The target was the HNS binding protein.

Target sequence: MAMTKRVRVSFDAKLVLSTKDVEAITKNLVDTSKGFLEGKQTDGRKLAGIEAAATKGPEAAIELAIKGLITSNLKELLQEMDFSSFGNFRVEIKQ

Starting nanobody, numbered sequentially like the target: QVQLQESGGGLVQAGGSLRLSCTYSGQTFSIKGMGWFRQAPGKERETVATINAGSFFTQYADAVKGRFTISRDNAKDTVYLEMNSLKPEDTAVYYCASATSGLFSYDFDNWGQGTQVTVSS

Backbone model:
Amino acid sequence: MAMTKRVRVSFDAKLVLSTKDVEAITKNLVDTSKGFLEGKQTDGRKLAGIEAAATKGPEAAIELAIKGLITSNLKELLQEMDFSSFGNFRVEIKQ
Amino acid sequence: QVQLQESGGGLVQAGGSLRLSCTYSGQTFSIKGMGWFRQAPGKERETVATINAGSFFTQYADAVKGRFTISRDNAKDTVYLEMNSLKPEDTAVYYCASATSGLFSYDFDNWGQGTQVTVSS
């Protein structure tokens, strides 16, 4: 008889951003903001970074970039595993 | 190791469009980022665009912003550079590269052979 199982995986990790990483995020935010002000289309994830920087400061935008990187890279790596579906990706930034 | 092969270069008139492709194979799960670079005669190789493995974070040189788009199709193991509104100064050999280290800023450690793009005025 076939079986279906739900699996949840959690882990803690330390992420160290170099000065160059922070500069790359910052440049991307500035470039996206300039494009937005010039009337160019900007996807919802890029808009969230602009809004976070404007309302909560640049560290909030950096944290969104980290969450996006981790989520996107994990989804790519997990393509090699034979799961029927993935859901509920949760990334929490801790102090 | 990752193997990279570029295609799609050629001759195009100013204002035209061209799409470069780069197929990657080998230990692709180790890729942290990919990018397109270019080198014109007598100049240093420069970054054109980069993309992270998950296709979330893209970066562009100021000279190509708004005209070029980097993208990735993971079903085809291919990264693209869509080049629009081409100018004669975009004439160069374009290289695909991959990196096994870096988060948002990458240390590119593997390179393709290059493809020539020539933009006539």

Nothing was measured in an assay, and all structures and effects on binding are a model's predictions.

The first design carried K32N+N52Y+T100S, and its predicted binding was, in a word, worse, and by far. No reliable binding arrangement emerged. Of the replaced residues, only N52 in CDR2 had steadily engaged the target, resting against L69 and hydrogen bonding to S72 and N73. A bulky tyrosine may not have fitted there, although the changes were not tested separately. The starting nanobody remained the reference.

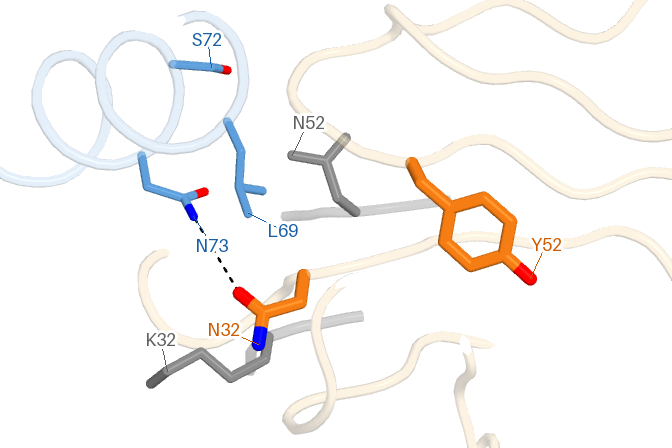
N52Y and K32N are shown with target L69, S72 and N73, with old side chains gray, new ones orange and target residues blue. Only one of the repeated predictions is pictured each time, with dashes for its possible hydrogen bonds; the text follows the consensus of the predictions, so the two can differ.

Calculations indicated that S105H was roughly neutral toward complex formation. Like serine, this CDR3 histidine lay against target K20 and made a backbone hydrogen bond to D21, a bond that needs no particular side chain. The reference was unchanged.

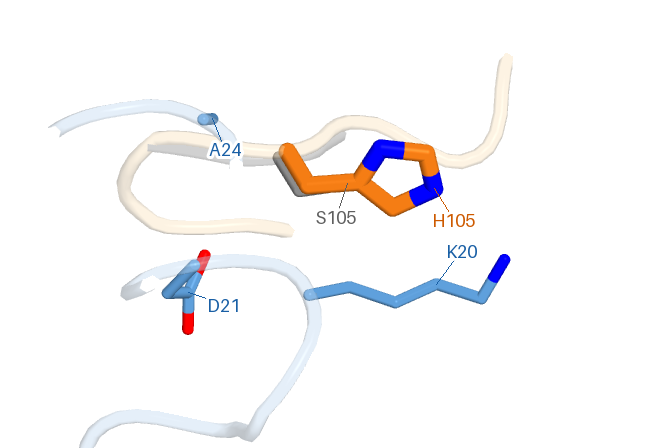
S105H is shown with target K20, D21 and A24.

After G54N, the modelled interface was plausibly less stable. Glycine in CDR2 had bonded to target N73 through its backbone. Asparagine also bonded to N73 and reached S72, while binder Q59 gained packing and a hydrogen bond at target A24. These contacts did not explain the decline, and the change was dropped.

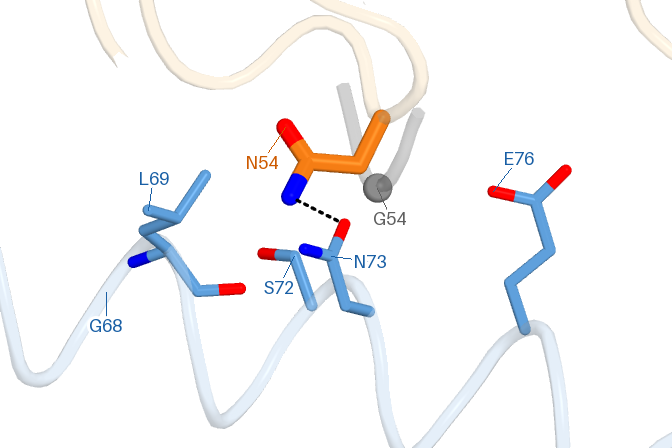
G54N is shown with target S72, N73 and E76.

Applied to the reference, Q59K+S105I yielded a much looser predicted binder. The complex could not be modelled with confidence. Q59 in CDR2 had only grazed target A24, while S105 had engaged K20 and D21. Lysine may have been repelled by target K27, or branched isoleucine may have disturbed CDR3. Neither was kept.

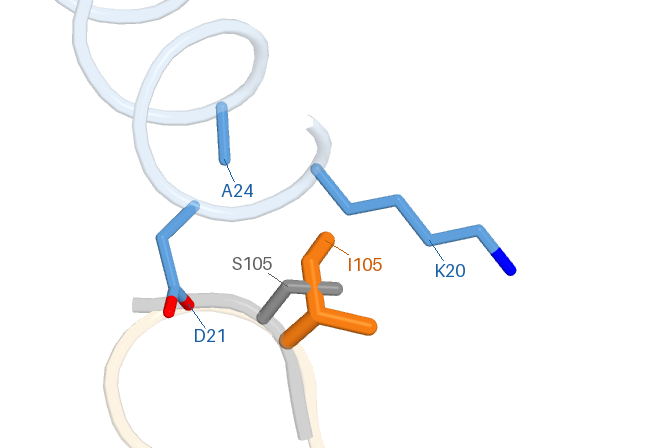
S105I is shown with target K20, D21 and A24.

Introduced together, F56H+Q59L+S105H improved the predicted affinity. In CDR2, H56 gave up the phenylalanine's contacts with target R45 and G68, but L59 settled against A24, K27 and N28. H105 again preserved the serine's contacts. Leucine plausibly suited the alanine methyl group and the hydrocarbon stem of the lysine, although its contribution was not isolated. This design became the reference.

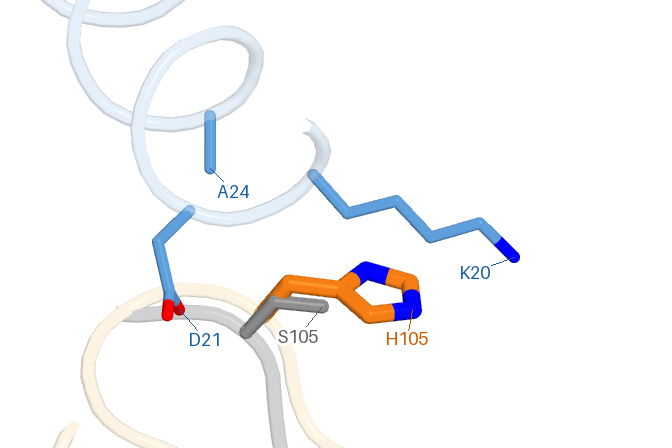
S105H is shown with target K20, D21 and A24.

The predicted effect of F104Y was, in short, far worse binding. The CDR3 phenylalanine had nestled among target L17, D21, I25, A65 and L69. Tyrosine kept the backbone bond to D21 but no longer packed against that residue or A65. Binder L103 lost target L15 and L69, and binder R72 lost its salt bridge to E76. New contacts from binder H56 to E76 and from F57 to L69 evidently did not compensate. The hydroxyl probably fitted poorly in this largely nonpolar site, and phenylalanine stayed.

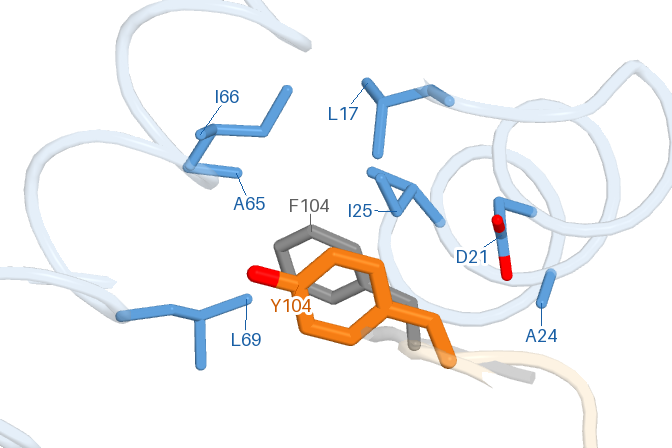
F104Y is shown with target L17, D21, I25, A65 and L69.

According to the calculations, S55Y neither favored nor disfavored complex formation appreciably. The CDR2 serine had merely brushed target S72 and N73, whereas tyrosine lay across G68, L69 and S72. A helical glycine leaves room for a ring, but the added contact brought no clear benefit, and the reference stood.

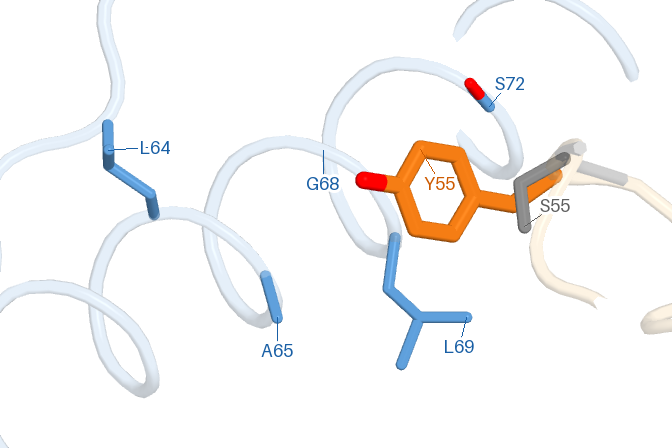
S55Y is shown with target G68, L69 and S72.

With G54N+L59F, the predicted interface was plausibly less stable. N54 turned glancing contacts into a hydrogen bond with target N73 and packing against N73 and E76. F59, however, retained only K27 of the leucine's partners, and the bridge from binder R72 to target E76 disappeared. The ring may have matched this helix face poorly, but G54N had already been unfavorable alone. Both changes were discarded.

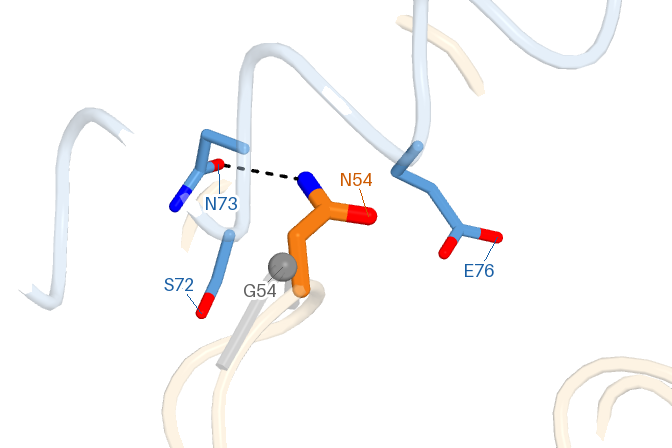
G54N is shown with target S72, N73 and E76.

S55A+L59V+L103Y yielded a binder predicted to be looser than the reference. A55 made no lasting contact, and the shorter V59 reached target K27 but not A24 or N28. Y103 in CDR3 kept the leucine's contacts with target L15, L17 and L69, adding packing and a backbone bond at D21. Binder R72 again lost its salt bridge. Reduced coverage at position 59 may have contributed, and the reference was retained.

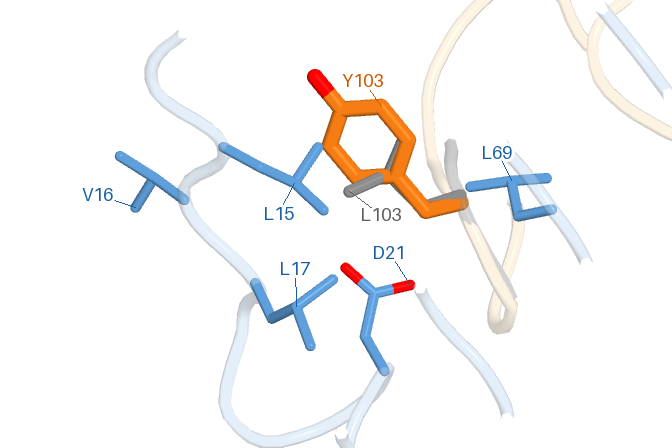
L103Y is shown with target L15, L17, D21 and L69.

Introducing G54N+S55Y gave an improved computed affinity. Where glycine and serine had made only marginal contact, N54 met target S72, N73 and E76 and hydrogen bonded to N73, while Y55 covered A65, G68, L69 and S72. Binder R72 and N74 both lost their bonds to E76, which were therefore apparently dispensable. Neither change had helped when tried singly, suggesting that the neighbors seated the loop on the helix cooperatively. The pair entered the reference.

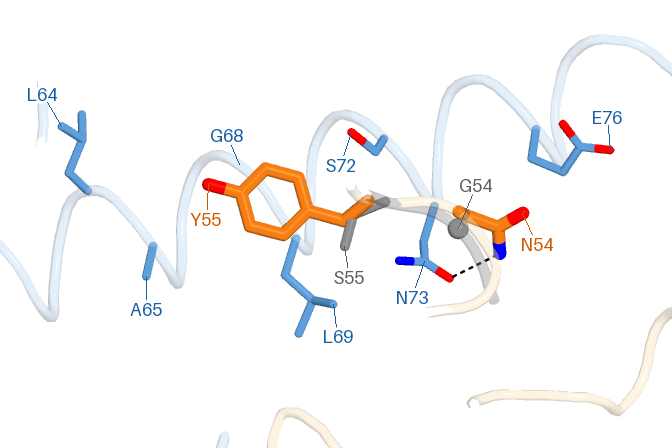
G54N and S55Y are shown with target A65, G68, L69, S72, N73 and E76.

In a word, predicted binding with T58E was better. Glutamate at this CDR2 position kept the threonine's backbone bond to target N28 and added a salt bridge to K46. Its length and negative charge probably accounted for the gain by pairing with a lysine that threonine had not engaged. E58 was carried forward.

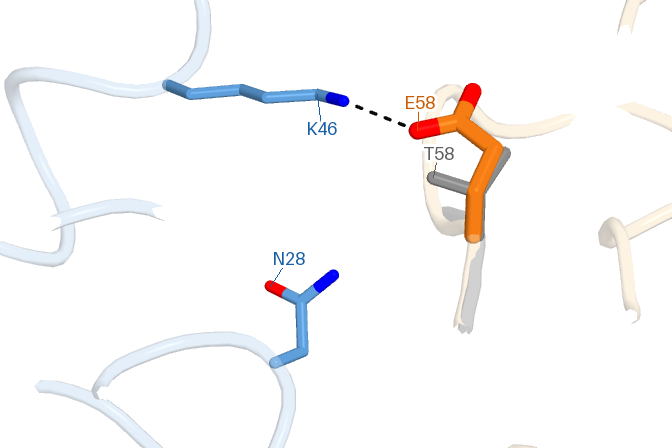
T58E is shown with target N28 and K46.

Calculations indicated that L103R+F104V strongly disfavored complex formation. R103 formed a salt bridge with target D21 and a hydrogen bond to the V16 backbone, but surrendered L69. V104 touched target A24 but lost L17, A65 and the backbone bond to D21. Binder H105 also lost its bond to D21, and F57 left A24. The new polar contacts seemingly could not replace the hydrophobic packing and backbone bonds, so the reference held.

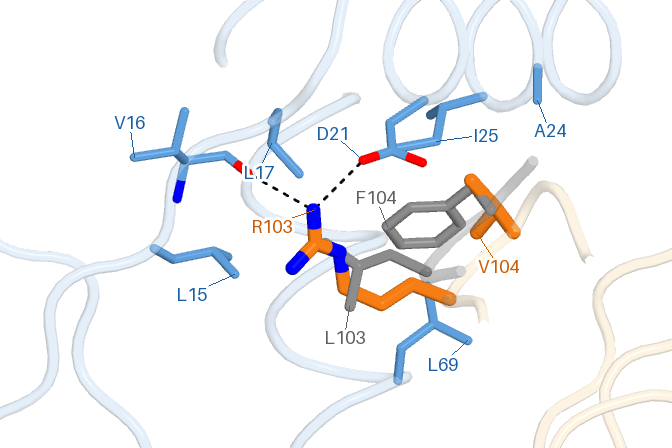
F104V and L103R are shown with target L15, V16, L17, D21, I25 and L69.

The interface modelled after N52D+Y55L was plausibly less stable. N52 had by then only skimmed target L69 and N73, and aspartate found no steady partner. L55 kept L69 and S72 but lost G68, while binder N54 ceased to pack against N73. Binder H56 gained hydrogen bonds to target R45 and K46. The smaller side chain at 55 or the unpaired charge at 52 could have been responsible, and neither was adopted.

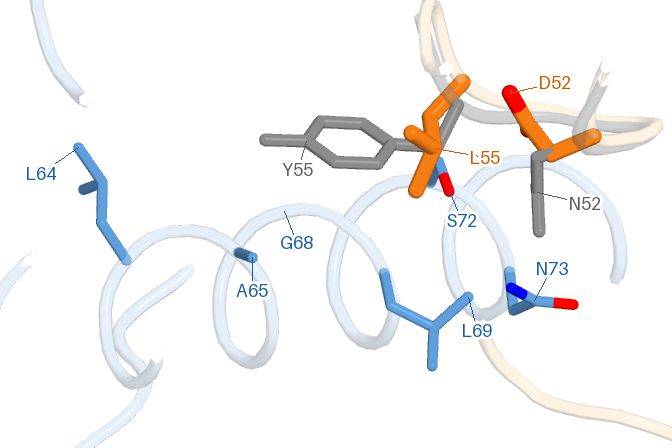
Y55L and N52D are shown with target G68, L69, S72 and N73.

Applied to this nanobody, F57V+L103R+F104E yielded far looser predicted binding. No dependable complex was obtained. F57 in CDR2 had covered target A24, I25 and N28, while L103 and F104 had occupied the hydrophobic patch around L69. The changes shrank one ring to a small side chain and put charges on that patch, with E104 presumably close to the like-charged target D21. The reference stayed.

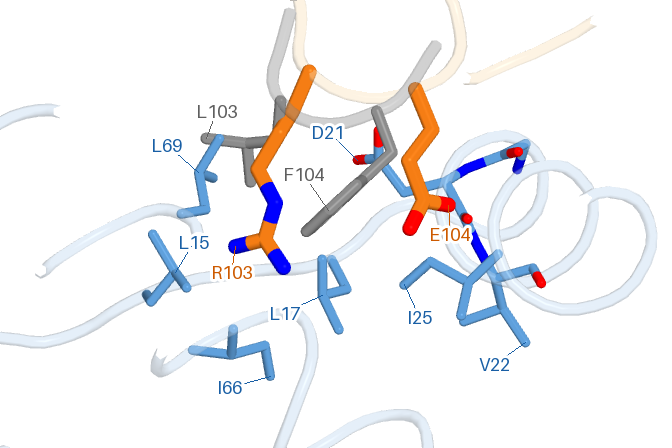
F104E and L103R are shown on the earlier design's pose with target L15, L17, D21, I25 and L69.

With N54G+E58T+H105S introduced, the predicted affinity was severely compromised. These returns to the starting residues removed the hydrogen bond from position 54 to target N73 and the salt bridge to K46, and binder H56 lost a contact with R45. S105 kept the histidine's contacts. The result was consistent with the earlier gains involving N54 and E58, which were retained along with H105.

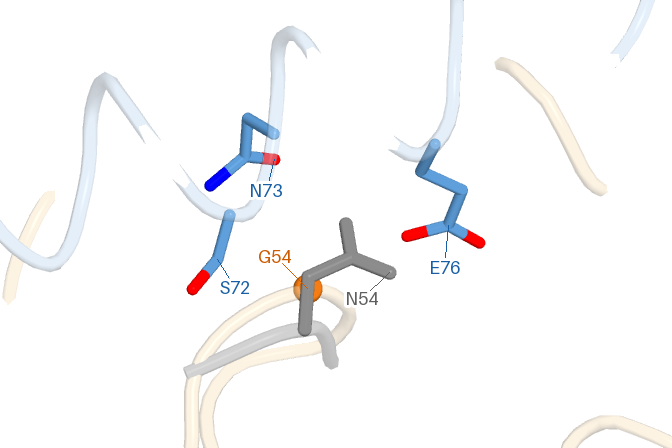
N54G is shown with target S72, N73 and E76.

Predicted binding with Y55W+F104W could be summed up as much worse. W55 gained target A65 but lost L69, and binder N54 no longer packed against N73. W104 kept all the phenylalanine's contacts and added I66. The contacts did not readily explain so large a decline, although the bigger rings may have crowded the interface. Neither change was kept.

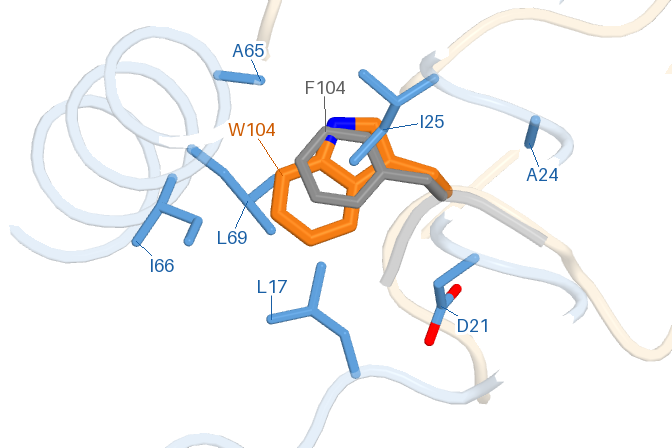
F104W is shown with target L17, D21, I25, A65, I66 and L69.

The best design overall therefore carried G54N+S55Y+F56H+T58E+Q59L+S105H. It was predicted to bind far better than the starting nanobody, with a confidently modelled interface.

Final sequence: QVQLQESGGGLVQAGGSLRLSCTYSGQTFSIKGMGWFRQAPGKERETVATINANYHFELYADAVKGRFTISRDNAKDTVYLEMNSLKPEDTAVYYCASATSGLFHYDFDNWGQGTQVTVSS

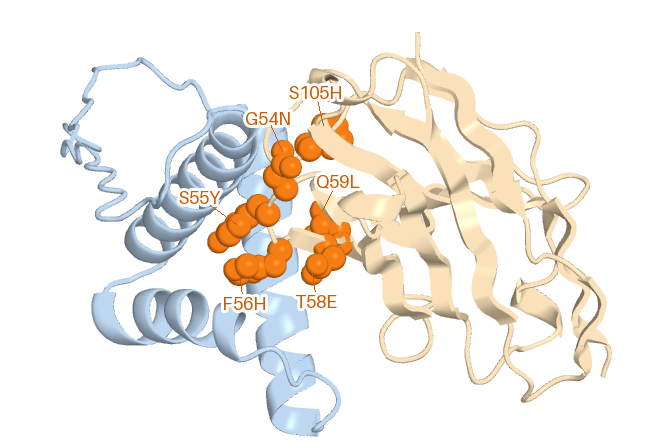
The whole final complex is shown with the target pale blue, the binder pale orange and side chains that differ from the start as orange spheres.

The predictions favored a hydrophobic CDR3 anchor, with binder L103 against target L15 and L69, and F104 among L17, I25, A65 and L69. Backbone bonds from binder positions 104 and 105 held target D21, and either serine or histidine served at 105.

In CDR2, they favored N54 and Y55 together along the target helix from G68 to E76, an acidic residue at 58 opposite K46, and designs with F57 and L59 covering the face from A24 to N28. Binder H56 lay against target R45 and K46, though its own value was not established. In the framework, binder Y60 and D62 engaged target K27, and K65 paired with D31, but these positions were never varied.

The clearest thing to avoid was replacing F104, since every design that did so fared far worse in the predictions. Designs with arginine or tyrosine at 103, tyrosine or aspartate at 52, or lysine, phenylalanine or valine at 59 were also disfavored, although each of these came with other changes.